A lysine at the end of a target helix stood out in this site, ringed by aromatic, aliphatic and acidic side chains from the binder. The target was a DUF1858 domain-containing protein from Sulfurihydrogenibium, and the binder was an 88-residue helical minibinder. All structures and binding outcomes were computed, and none was measured at the bench.

Target sequence: MKLNLESKISDIFKHYPYLEEKFKPYLSYFYEEKLDGILFRKLSLMGALKLLNLPEEDREKIIQEFYKTVNKH

Starting binder sequence: SADEKRQRKLRELDKIIDIMAKKYGVSQQKTATLKFLVKELSNGEEESEEEKDEELEALIQMIRRVAEELGGEAERELRKLLDEVENN

The first step was F36W, in the binder's second helix, where Phe36 lay against target Leu39, Lys42 and Leu43. My read on the prediction was a probable loss in affinity, so the starting design remained the current lead. The variant could not be placed on the target with confidence, leaving it only a guess that the indole was too bulky.

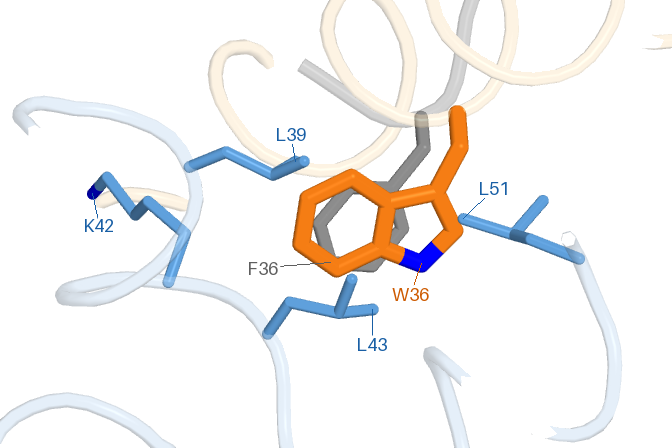
F36W near target Leu39, Lys42, Leu43 and Leu51, with the old side chain gray, the new one orange and target residues blue. Only one of the repeated predictions is pictured each time, with dashes for its possible hydrogen bonds; the discussion ignores those that don't recur across predictions.

Next, Q29L/A58E was examined. Binder Gln29, in the second helix, touched target Tyr29, while binder Ala58, in the third, grazed target Ile38. Predicted binding was greatly enhanced, and this became the current lead. Leu29 nestled against target Tyr29, Leu51 and Leu52, and Glu58 met target Ile38 and formed a salt bridge with Arg41. Binder Lys30 shifted from target Tyr29 to Glu33, and binder Leu37 reached target Ile38. Hydrophobic burial and charge pairing could both have helped, but their shares could not be separated.

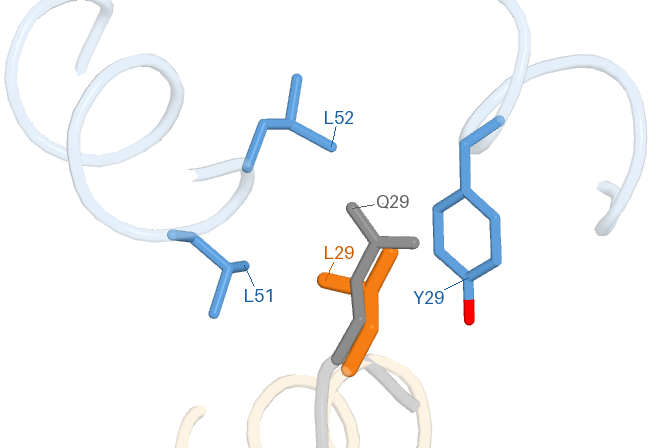
Q29L beside target Tyr29, Leu51 and Leu52.

E69K reversed the charge of binder Glu69, which sat in the third helix near the similarly charged target Glu33. Predicted affinity for the variant stayed about the same, and it was set aside. Lys69 formed a salt bridge with Glu33, perhaps too exposed to water to count for much.

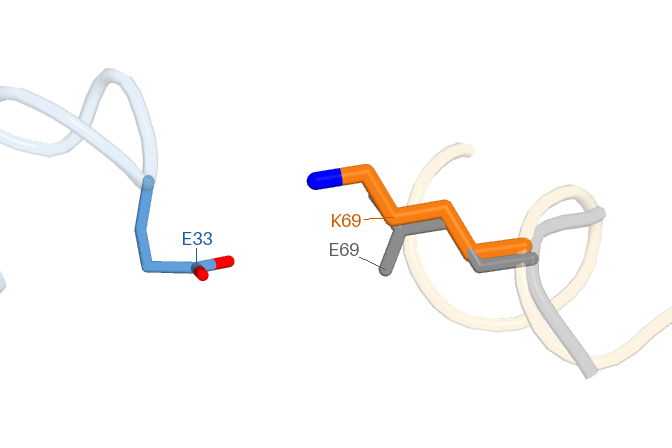
E69K beside target Glu33.

E55D shortened binder Glu55, a third-helix residue touching target Ile38 and paired with Lys42. Once it was in the sequence, modelled affinity was essentially unchanged, and Glu55 stayed. Asp55 kept both contacts and added a salt bridge to target Arg41, while binder Glu58 hydrogen-bonded to the target's Ile38 backbone. Aspartate's poorer helix propensity may have offset these additions.

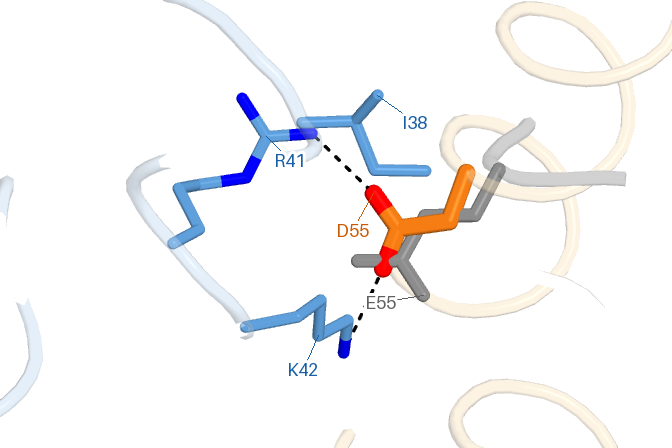
E55D with target Ile38, Arg41 and Lys42.

F36V replaced the binder ring that rested on target Leu39, Lys42 and Leu43. Here the change lowered predicted binding and was dropped. Val36 only skimmed target Leu39, Leu43 and Leu51. Binder Thr33 reached target Leu51, and binder Leu41 replaced Leu37 against target Lys42, but these shifts apparently could not make up for the ring's broad surface.

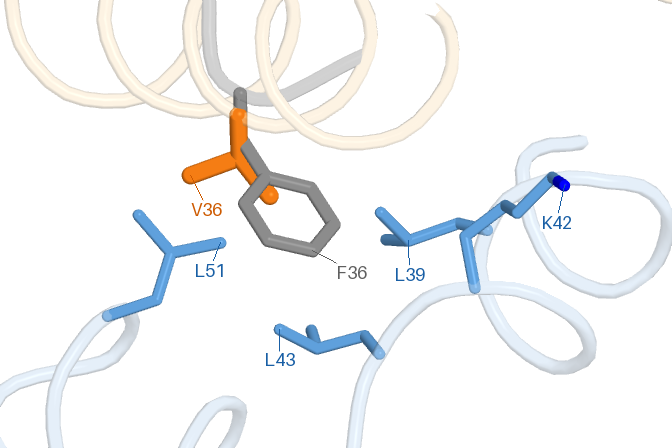
F36V among target Leu39, Lys42, Leu43 and Leu51.

G44E put an acid at binder Gly44, a loop residue with no lasting target contact. I read the prediction as probably no real difference, and the current lead stood. Glu44 paired with target Lys42, which already had binder Glu47 and Glu55 as partners and likely gained little from another.

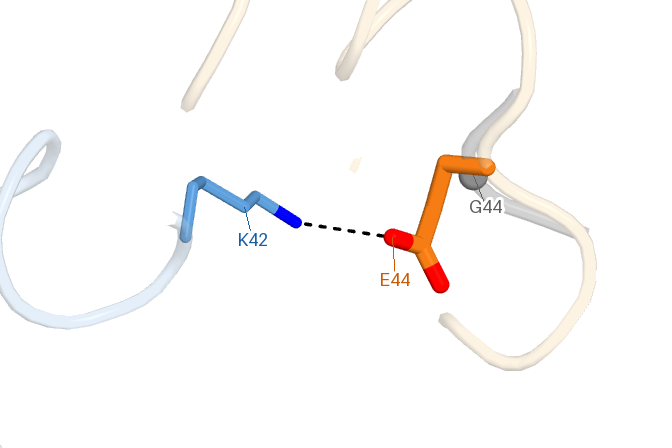
G44E beside target Lys42.

The next step examined E40Q, at a second-helix binder glutamate lying along target Lys42. Computed binding was largely unaffected, and the change was not kept. Gln40 held the same contact, suggesting that charge mattered little here.

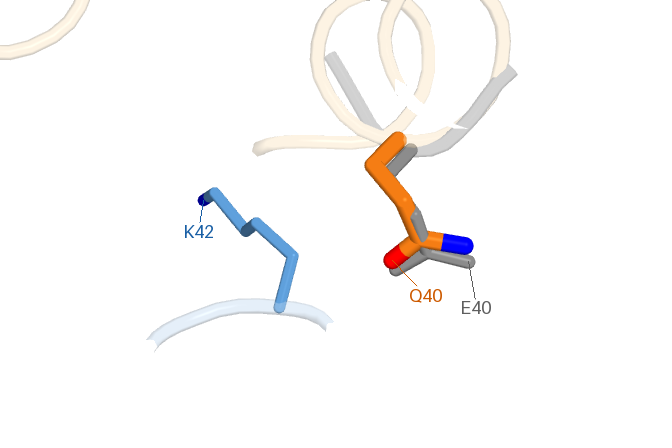
E40Q beside target Lys42.

K30M replaced binder Lys30, in the second helix, which had a salt bridge to target Glu33. Predicted affinity went up, and the variant became the current lead. Met30 lay against Glu33, and binder Arg65 gained a hydrogen bond to the backbone of target Lys34. Methionine may have been cheaper to shield from water than lysine, though the new backbone bond could also have contributed.

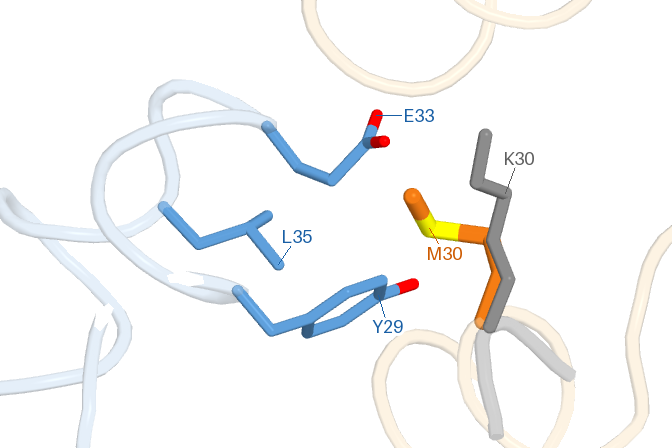
K30M with target Tyr29, Glu33 and Leu35.

M30I/L37V brought beta-branched residues into the binder's second helix, where Met30 touched target Glu33 and Leu37 spanned target Ile38, Leu39 and Lys42. With both in the sequence, expected affinity was far lower, and the pair was discarded. Ile30 turned to target Tyr29, Val37 reached only target Ile38, and binder Arg65 lost a hydrogen bond to the backbone of target Glu33. Shorter reach and a less stable helix were plausible causes, but neither change could be blamed alone.

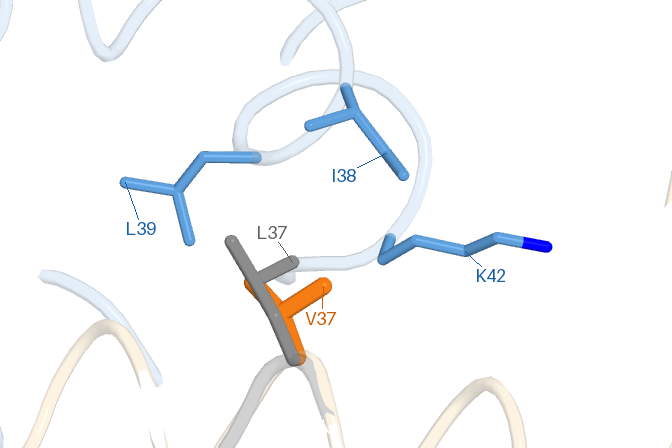
L37V with target Ile38, Leu39 and Lys42.

E55D came up again, now alongside Met30, with binder Glu55 still touching target Ile38 and paired with Lys42. Here it kept predicted binding roughly steady and was not carried forward. Asp55 retained those contacts and again bridged to target Arg41, a charge that binder Glu58 may already have satisfied.

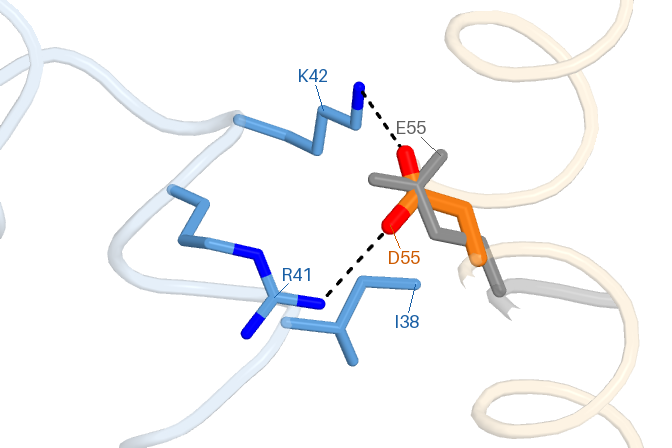
E55D near target Ile38, Arg41 and Lys42.

M62I altered binder Met62, which rested on target Leu35 from the third helix. My read on the modelling was a probable gain in affinity, and this became the current lead. Ile62 touched the same leucine, while binder Thr33 lost its contact there. The contacts did not explain the gain, though a stiffer side chain might give up less freedom on binding.

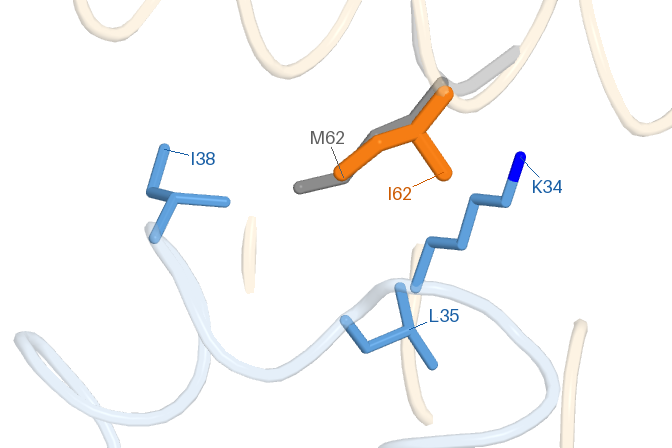
M62I with target Lys34, Leu35 and Ile38.

T33V was examined next, exchanging a hydroxyl for a methyl where the binder's second helix met target Leu39. Modelled binding was about the same, so Thr33 remained. Val33 touched target Leu35 as well as Leu39, but the two side chains are so alike in shape that either seemed to serve.

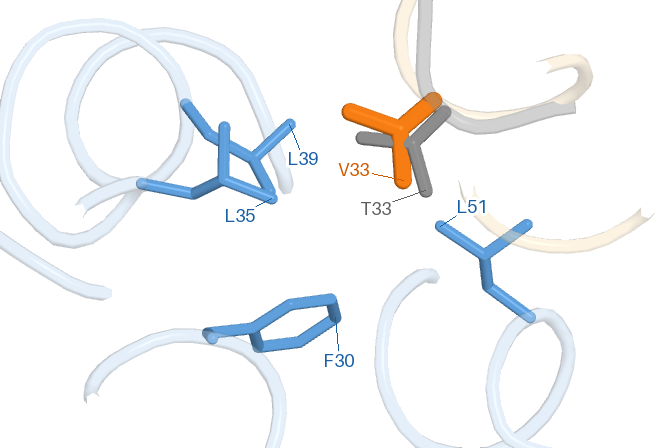
T33V among target Phe30, Leu35, Leu39 and Leu51.

E40P put proline where binder Glu40 leaned on target Lys42. Predicted affinity for the variant went down sharply, and it was rejected. Pro40 had no stable target contact, and binder Arg65 lost its bond to the backbone of target Lys34. Since glutamine had been tolerated, lost packing and a distorted helix were likelier causes than lost charge.

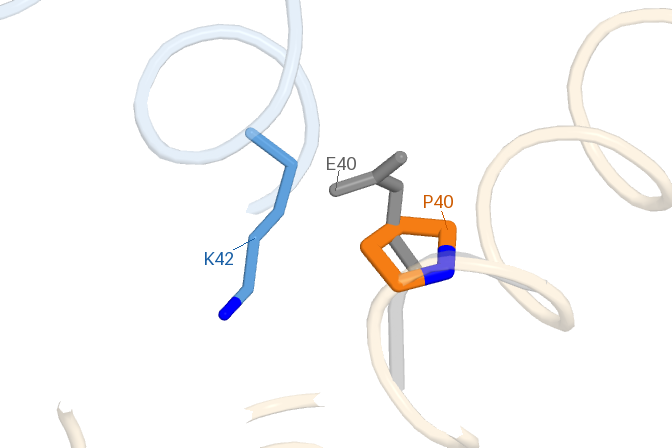
E40P beside target Lys42.

L41Y enlarged binder Leu41, which touched target Ile38 from the second helix. Once tyrosine was in place, computed affinity was lower, and the current lead held. Tyr41 reached target Ile38 and Lys42, and binder Met30 and Ile62 picked up target Leu35 and Ile38, respectively. However, binder Glu55 left Ile38, and binder Arg65 lost both its packing and its hydrogen bond with target Lys34. The ring may have nudged the binder into a poorer fit.

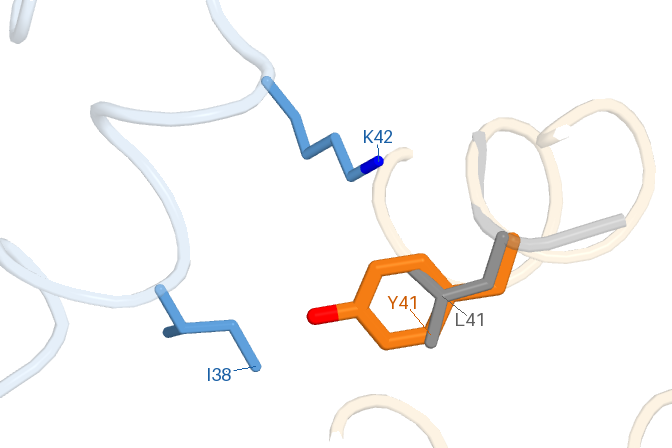
L41Y with target Ile38 and Lys42.

K22E reversed the charge of binder Lys22, a first-helix residue without a persistent target contact. Here the change left predicted binding about level and was not adopted. Glu22 found no partner either, probably because it lay too far from the interface.

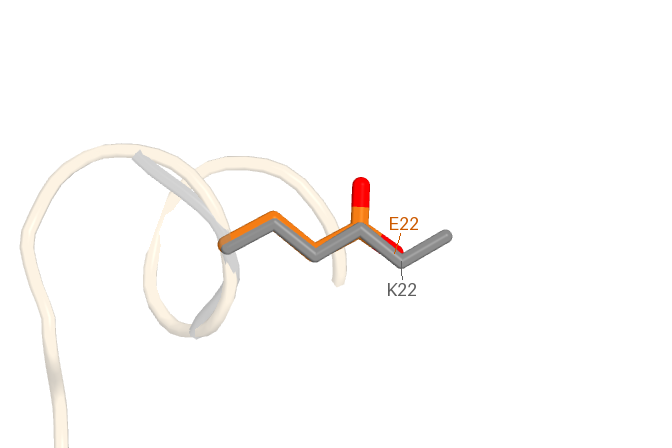
K22E, with no target residue close enough to draw.

F36S placed a small polar group where binder Phe36 covered target Leu39, Lys42 and Leu43. I read the computed result as a probable loss in affinity, and Phe36 stayed. Ser36 merely brushed target Leu51. Binder Met30, Glu40 and Leu41 gained contacts with target Leu35, Lys8 and Lys42, respectively, but binder Glu55 left target Ile38 and binder Arg65 lost its bond to target Lys34. As with valine, a hydrophobic patch was probably left poorly covered.

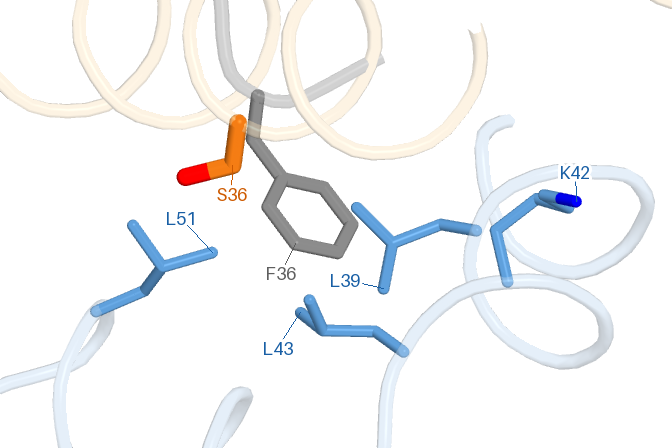
F36S among target Leu39, Lys42, Leu43 and Leu51.

The best design overall carried Q29L/K30M/A58E/M62I. It had a confidently modelled interface and was predicted to bind far better than the start.

Final binder sequence: SADEKRQRKLRELDKIIDIMAKKYGVSQLMTATLKFLVKELSNGEEESEEEKDEELEELIQIIRRVAEELGGEAERELRKLLDEVENN

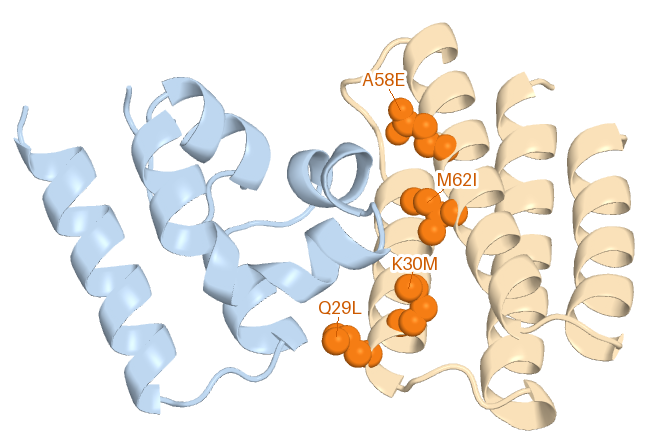
The final complex, with the target pale blue, the binder pale orange and side chains that differ from the start as orange spheres.

The predictions favored a binder that covered the target's hydrophobic surface with well-sized nonpolar side chains. From the binder's second helix, that meant leucine at 29 for target Tyr29, Leu51 and Leu52, phenylalanine at 36 for target Leu39, Lys42 and Leu43, and leucines at 37 and 41 around target Ile38. Methionine was preferred to lysine at 30, and threonine or valine suited 33. From the third helix, the favored arrangement had isoleucine at 62 on target Leu35, acids at 55 and 58 facing target Lys42 and Arg41, and Arg65 bonding to the target backbone at Glu33 and Lys34. Support for binder positions 29, 37 and 58 came only from paired changes.

The predictions argued against tryptophan, valine or serine at binder position 36, proline at 40, tyrosine at 41, and beta branching at 30 and 37 together. Additional salt bridges from positions 44, 55 and 69 brought no clear computed benefit, so the target appeared to reward close fit on intact helices more than extra charge pairs.